A binder for this site faces a mixed chemical problem. The target, large ribosomal subunit protein uL18 from Treponema denticola, presents a helix rich in lysine and arginine beside strands and loops with exposed hydrophobic groups. A partner must cover the greasy patches while accommodating the charges around them.

The target sequence is: MDKKRNDKDRKRFKRKMHIRKSIFGTAERPRMTVFRSNKRISVQVIDDVEGKTLAAVSTMEEALRSLKVNVESGAKVGEEIGKRLKEKNIDTVVFDRNGYLYHGVVKAVADGARKTGIKF

The starting design, a 69-residue minibinder that meets the target with two helices, is: SKEERKELIKRVYEYIDIANKIDAVITLLYHKYKKAKKKNKKIIKRLEKYLEIVFGIQQFLHGLLDLLD

Folding the sequences together gives this model.
Amino acid sequence: MDKKRNDKDRKRFKRKMHIRKSIFGTAERPRMTVFRSNKRISVQVIDDVEGKTLAAVSTMEEALRSLKVNVESGAKVGEEIGKRLKEKNIDTVVFDRNGYLYHGVVKAVADGARKTGIKF
Amino acid sequence: SKEERKELIKRVYEYIDIANKIDAVITLLYHKYKKAKKKNKKIIKRLEKYLEIVFGIQQFLHGLLDLLD
Repeated sequence: MDKKRNDKDRKRFKRKMHIRKSIFGTAERPRMTVFRSNKRISVQVIDDVEGKTLAAVSTMEEALRSLKVNVESGAKVGEEIGKRLKEKNIDTVVFDRNGYLYHGVVKAVADGARKTGIKF
Repeated sequence: SKEERKELIKRVYEYIDIANKIDAVITLLYHKYKKAKKKNKKIIKRLEKYLEIVFGIQQFLHGLLDLLD
């Protein structure tokens, strides 16, 4: 029960650590990181030099609460974060899959952001 | 109440922001020591452990958001 969940989290944290050894966000090219749970998708765009979140999207927001954890909703979340980044004059990010596999929902978020013109 | 739940969610986001700041400090130090000509492997390994702890705190805080949602 909890043992299997802990092993899954530990493996993701090992992958997350491996990613963070090579990924570092700046104000000019911030780190776009994806967090997903069973209920929600969230994205933060972080300047790791300042420790500042420059933009964020979460399906907990009133306008986005109808979105589910699926590919279609992931694409819409990606499109929304892309729009918010453009509004802040940020057009380039480094994508951080946050230890998740790069497919399904996580890939859909990245693809959605690309549609708005965000460069990875 | 719903208002109390919304206030707790706001506080959890504030804690996530703090955790991100701690992450940033550890990350900057990690890359500084990784770039050094003479690497201090003990400090690098310690910073990796600290970053792993922050990852756990971040995971916990996001889990709290799910609970409060």

All structures and binding effects here are computed, not measured, and may be mistaken. Each mutant is compared with the reference, the best design so far. Changes are always in the binder, and target residues are identified as such.

## Mutant 1: positions 17 and 66

We change aspartate 17 to serine and aspartate 66 to tyrosine. Asp17, in helix 1, grazes target Thr53; Asp66, in helix 2, hydrogen-bonds to target Ser37 and Lys39, the latter through backbone.

With these changes, the binder is predicted to underperform the reference. Ser17 brushes target Gly51, while Tyr66 lies against target Ser37, Arg40 and Met60 and bonds to Ser42. These contacts may not repay the loss of aspartate's bonds and charge.

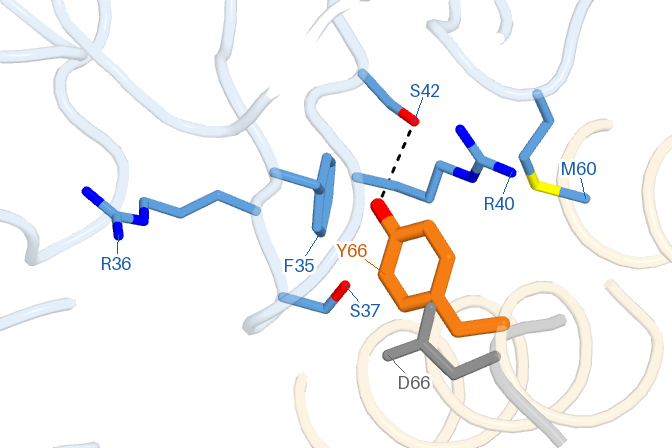
Aspartate 66 to tyrosine near target Ser37, Arg40, Ser42 and Met60, with the old side chain gray, the new orange and target residues blue. These views use one predicted model apiece and draw its polar contacts as dashes; only those that persist from model to model count as bonds in the text.

## Mutant 2: positions 9 and 55

Next come isoleucine 9 to valine and phenylalanine 55 to leucine. Ile9 touches target Met60; Phe55, in helix 2, rests on the target helix at Lys16, Met17 and Arg20.

Should the binder carry both, its predicted affinity rises, so this becomes the reference. Val9 keeps its contact. Leu55 adds target Phe13 and a backbone hydrogen bond with Lys16, and binder Glu52 now meets target Phe13 and Met17. Leucine may let the helices nest better, although helix 1 loses some contacts and neither change is tested alone.

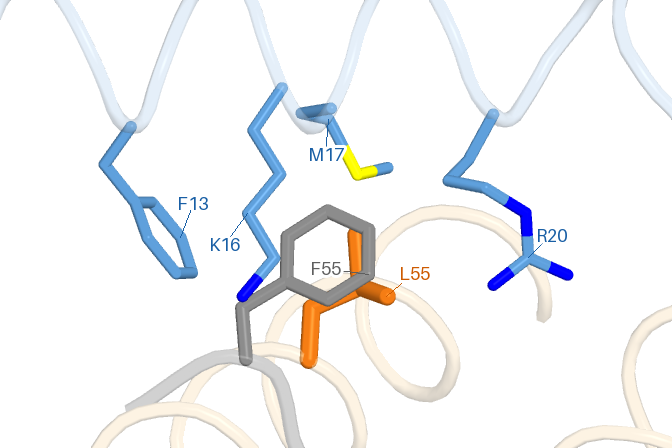
Phenylalanine 55 to leucine beside target Phe13, Lys16, Met17 and Arg20.

## Mutant 3: positions 13 and 62

We try tyrosine 13 to glutamine and histidine 62 to lysine. Tyr13 skims target Ser58, and His62 leans on target Phe35.

On this prediction, the pair would weaken binding. Gln13 finds no lasting partner; Lys62 retains target Phe35 and hydrogen-bonds to Gln44. Losing either ring, or adding positive charge near a basic surface, could outweigh that bond.

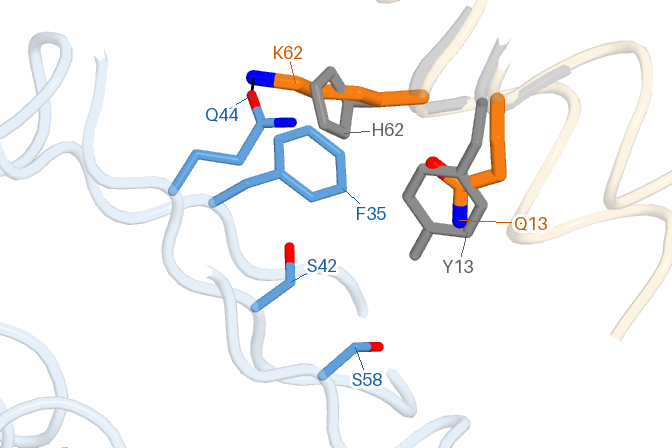
Histidine 62 to lysine and tyrosine 13 to glutamine, with target Phe35, Gln44 and Ser58.

## Mutant 4: positions 2 and 30

The changes are lysine 2 to arginine and tyrosine 30 to phenylalanine. Lys2 hardly reaches target Glu62, while Tyr30 lies against target Lys21.

The modelled binder is likely neither tighter nor looser, and the reference stays. Arg2 makes no stable contact and Phe30 keeps the packing, suggesting that the hydroxyl contributes little.

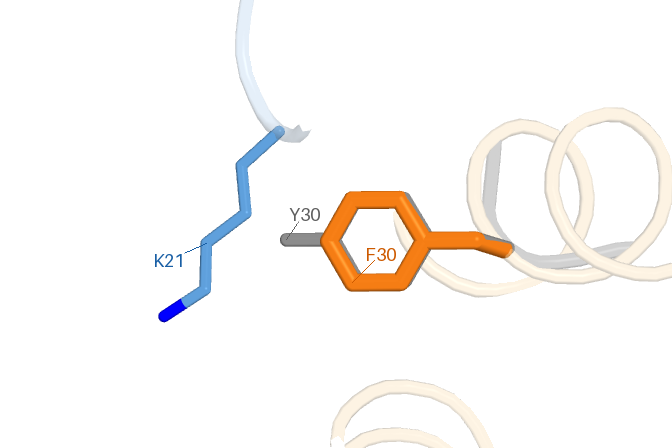
Tyrosine 30 to phenylalanine beside target Lys21.

## Mutant 5: positions 23 and 55

We change aspartate 23 to phenylalanine and leucine 55 to isoleucine. Asp23 forms a salt bridge with target Arg20, despite nearby target Asp48. Leu55 sits against the same arginine and its helix.

As long as both are included, the binder is expected to fall far behind the reference. No reliable complex emerges to inspect. Phenylalanine cannot make the salt bridge, and isoleucine, branched near the backbone, may fit poorly.

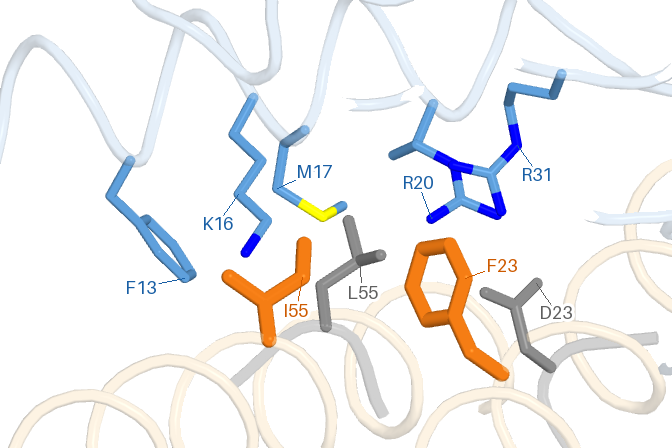
Leucine 55 to isoleucine and aspartate 23 to phenylalanine, with target Phe13, Met17, Arg20 and Arg31.

## Mutant 6: positions 13 and 66

Tyrosine 13 to glutamine returns, with aspartate 66 to glutamine. Tyr13 grazes target Ser58; Asp66 touches and hydrogen-bonds to target Ser37.

Should the binder carry these, its computed affinity falls. Gln66 preserves those interactions, while Gln13 again lacks a partner. The missing ring, shared with mutant 3, is one suspect, and the missing negative charge is another.

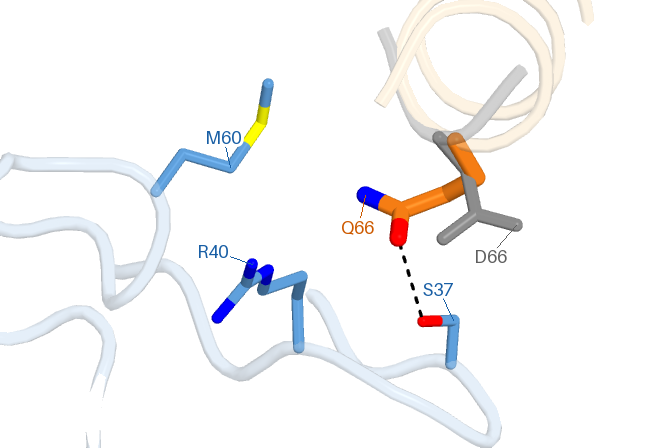
Aspartate 66 to glutamine near target Ser37, Arg40 and Met60.

## Mutant 7: positions 20 and 31

In helix 1, we change asparagine 20 to isoleucine and histidine 31 to phenylalanine. Asn20 hydrogen-bonds to target Thr53, and His31 touches target Phe24.

On this prediction, binding would be stronger, and both changes enter the reference. Ile20 settles on target Ile46 and Gly51; Phe31 spans target Lys21, Ser22 and Phe24. Burying nonpolar surface plausibly pays more than an exposed hydrogen bond, for which water competes.

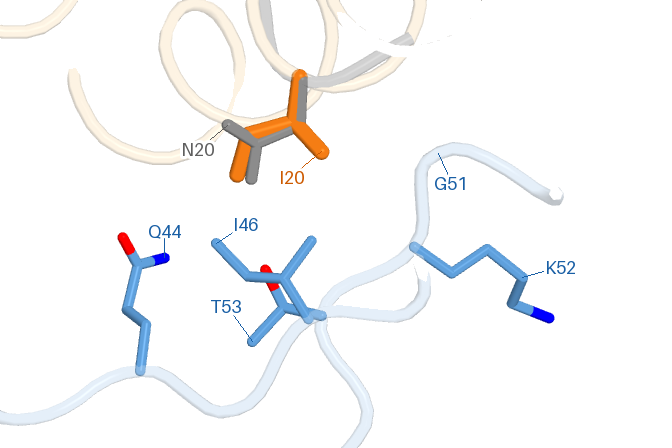
Asparagine 20 to isoleucine near target Ile46, Gly51 and Thr53.

## Mutant 8: positions 31 and 48

We try phenylalanine 31 to leucine and glutamate 48 to arginine. Both original residues touch target Lys21, with Phe31 also covering Ser22 and Phe24.

The pair likely makes a much looser binder in the model. Leu31 reaches only target Phe24, and Arg48 brings positive charge against target Lys21. Reduced coverage and repulsion may both contribute.

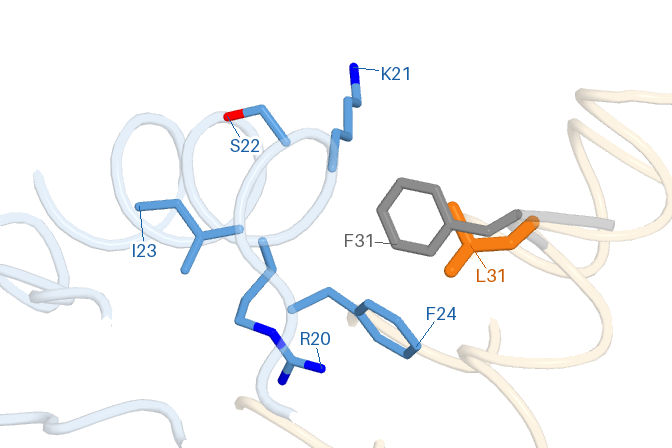
Phenylalanine 31 to leucine near target Lys21, Ser22 and Phe24.

## Mutant 9: positions 24 and 55

The changes are alanine 24 to tyrosine and leucine 55 to arginine. Ala24 lightly meets the target's Asp48 to Gly51 turn; Leu55 faces target Phe13, Lys16, Met17 and Arg20.

With both included, the binder is predicted to trail the reference by a wide margin. Its placement is uncertain, so we can only infer that tyrosine crowds the turn or that arginine is repelled by the basic helix.

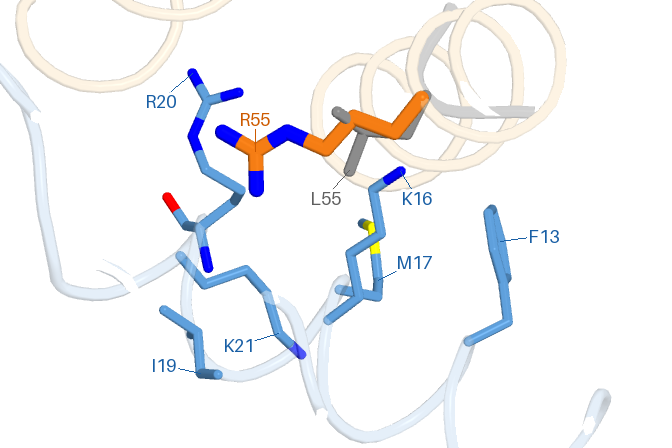
Leucine 55 to arginine, overlaid on the earlier design's pose, with target Phe13, Lys16, Met17 and Arg20.

## Mutant 10: positions 13 and 62

We change tyrosine 13 to phenylalanine and histidine 62 to tryptophan. Tyr13 brushes target Ser58 and Met60; His62 touches target Phe35.

Should the binder carry this pair, its predicted affinity rises, giving a new reference. Phe13 packs against target Met60, which binder Val9 releases. Trp62 extends across target Phe35, Ser42 and Gln44, and binder Asp66 regains its backbone bond with target Lys39. Fuller aromatic coverage is a plausible cause, though we cannot divide the credit.

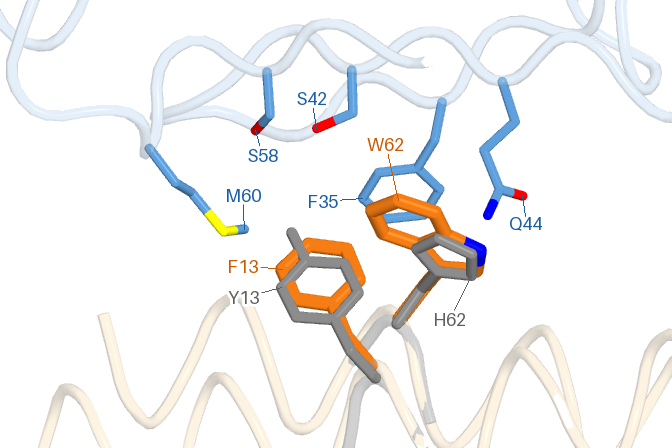
Histidine 62 to tryptophan and tyrosine 13 to phenylalanine, with target Phe35, Ser42, Gln44 and Met60.

## Mutant 11: positions 48 and 66

Here glutamate 48 to lysine accompanies aspartate 66 to tyrosine. Glu48 lies against target Lys21, and Asp66 bonds with target Ser37 and Lys39.

On this prediction, binding would be weaker. Lys48 confronts the like charge of target Lys21. Tyr66 packs broadly, now including target Arg36, and bonds to Ser42, but loses aspartate's bonds. As in mutant 1, removing acids near a basic target may be costly.

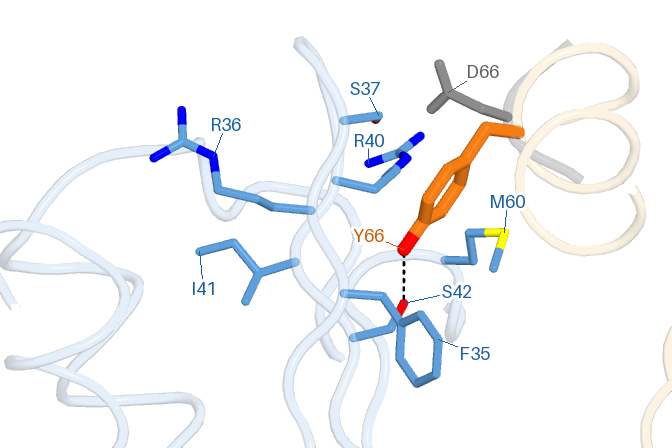
Aspartate 66 to tyrosine near target Arg36, Ser37, Arg40, Ser42 and Met60.

## Mutant 12: positions 24 and 28

We try alanine 24 to threonine and leucine 28 to isoleucine. Ala24 skims the target turn, and Leu28 touches target Phe24 and Val49.

The computed result is likely a looser binder. Thr24 hydrogen-bonds to the backbone of target Asp48 and Gly51, and Ile28 keeps leucine's partners, but binder Thr27 loses its bond to target Arg20. Extra contacts do not guarantee improvement; perhaps these beta-branched residues disturb helix 1.

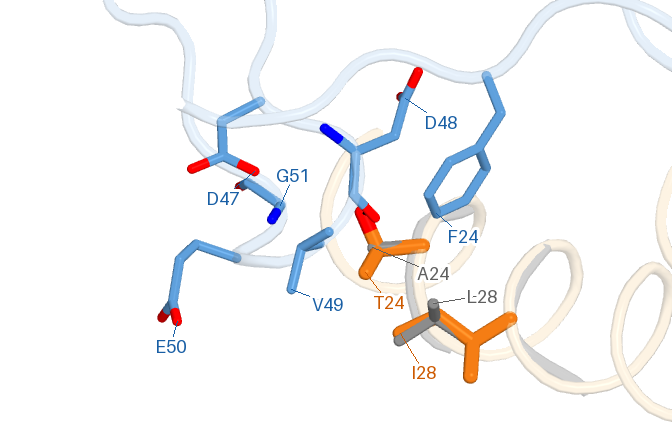
Alanine 24 to threonine and leucine 28 to isoleucine, with target Phe24, Asp48, Val49 and Gly51.

## Mutant 13: positions 13 and 65

The changes are phenylalanine 13 to leucine and leucine 65 to histidine. Both original residues, one from each helix, press on target Met60.

As long as both are present, the binder is expected to lag far behind the reference. Leu13 loses contact, His65 stays on the methionine, and binder Asp66 loses its bond with target Lys39. Shorter, more polar cover probably suits this greasy side chain poorly.

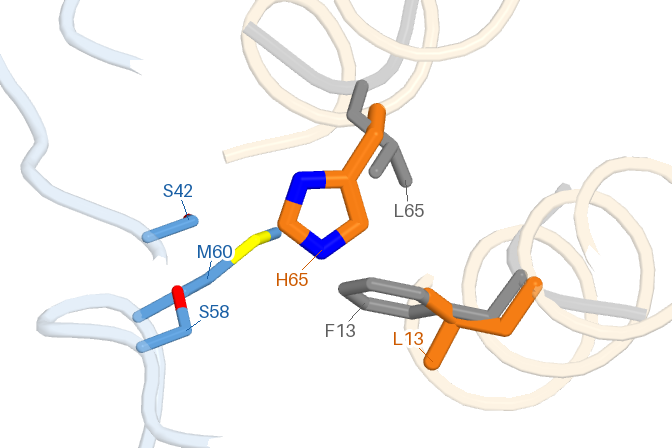
Leucine 65 to histidine and phenylalanine 13 to leucine, with target Ser42, Ser58 and Met60.

## Mutant 14: positions 51 and 62

We change leucine 51 to isoleucine and tryptophan 62 to tyrosine. Leu51 touches target Met17; Trp62 covers target Phe35, Ser42 and Gln44.

Should the binder carry these, its modelled affinity drops sharply. Ile51 keeps its partner, and Tyr62 trades packing on target Gln44 for a hydrogen bond. Binder Phe13 leaves target Met60, and binder Arg5 approaches target Arg65. The binder may be shifting, though these modest differences do not fully explain the drop.

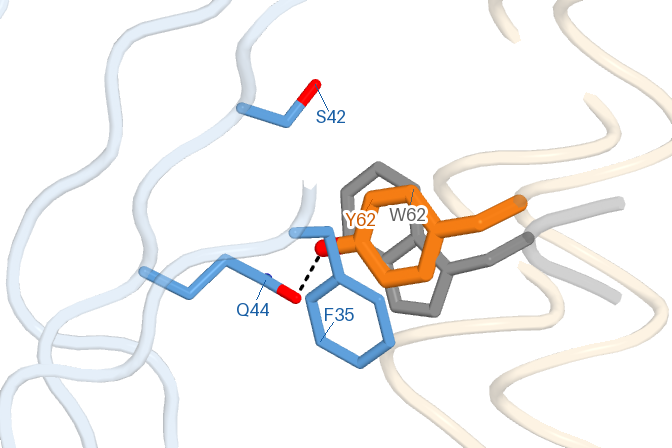
Tryptophan 62 to tyrosine beside target Phe35, Ser42 and Gln44.

## Mutant 15: positions 62 and 65

We try tryptophan 62 to isoleucine and leucine 65 to valine. Trp62 lies across the target strands, and Leu65 against target Met60.

On this prediction, binding would be much weaker. Ile62 keeps target Phe35 but leaves Ser42 and Gln44, and both new residues touch target Ser37. Binder Ile20 and Lys21 lose target Gly51, suggesting that the smaller side chains let the binder slip.

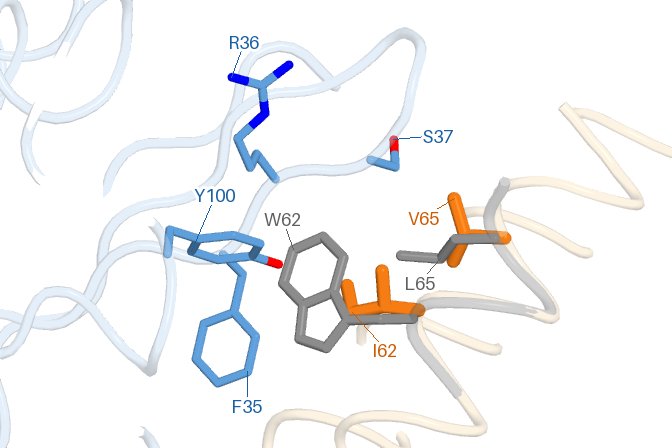
Tryptophan 62 to isoleucine and leucine 65 to valine, with the old binder overlaid on the new pose, near target Phe35, Arg36 and Ser37.

## Mutant 16: positions 23 and 55

The changes are aspartate 23 to glutamate and leucine 55 to alanine. Asp23 pairs with target Arg20, while Leu55 spans target Phe13, Lys16, Met17 and Arg20.

The pair likely loosens binding in the model. Glu23 keeps the salt bridge, but Ala55 reaches only target Phe13 and Met17, and binder Thr27 loses its bond to target Arg20. Alanine may leave a gap, or the longer acid may nudge helix 1.

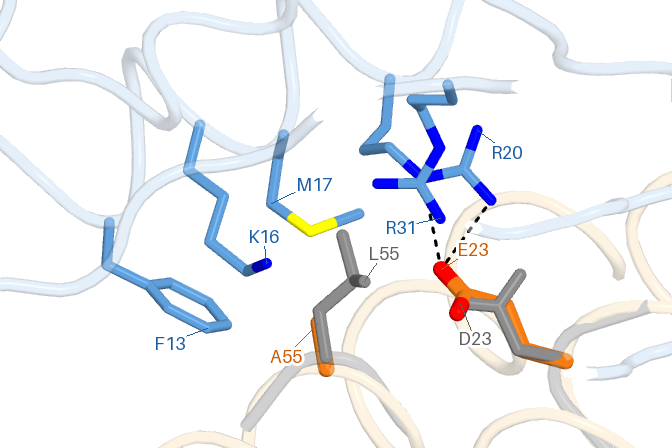
Leucine 55 to alanine and aspartate 23 to glutamate, with target Phe13, Lys16, Met17 and Arg20.

## What the predictions favor

The best design is mutant 10, which also carries the changes of mutants 2 and 7. It is predicted to bind far better than the start, with a confidently modelled interface.

Its sequence is: SKEERKELVKRVFEYIDIAIKIDAVITLLYFKYKKAKKKNKKIIKRLEKYLEIVLGIQQFLWGLLDLLD

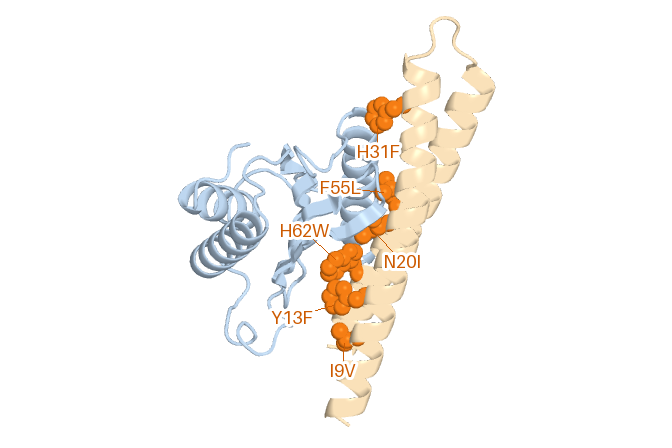
The final complex, with the target pale blue, the binder pale orange and side chains that differ from the start as orange spheres.

Because changes come in pairs, each positional preference is an inference. The predictions favor hydrophobic side chains of particular shapes: Leu55 and Leu51 on the target helix, Ile20 on target Ile46, Phe31 and Leu28 around target Phe24, Trp62 across target Phe35, and Phe13 with Leu65 on target Met60. Position 30 accepts either tyrosine or phenylalanine.

Around these, they favor acids: Asp23 facing target Arg20, Glu48 beside target Lys21, Asp66 at the target's Ser37 loop, and Asp69, never varied, pairing with target Arg40 and Arg65. They disfavor positive charge at binder positions 48, 55 and 62, enlarging Ala24, shrinking the rings at 13, 31 and 62, and replacing interface leucines with beta-branched residues.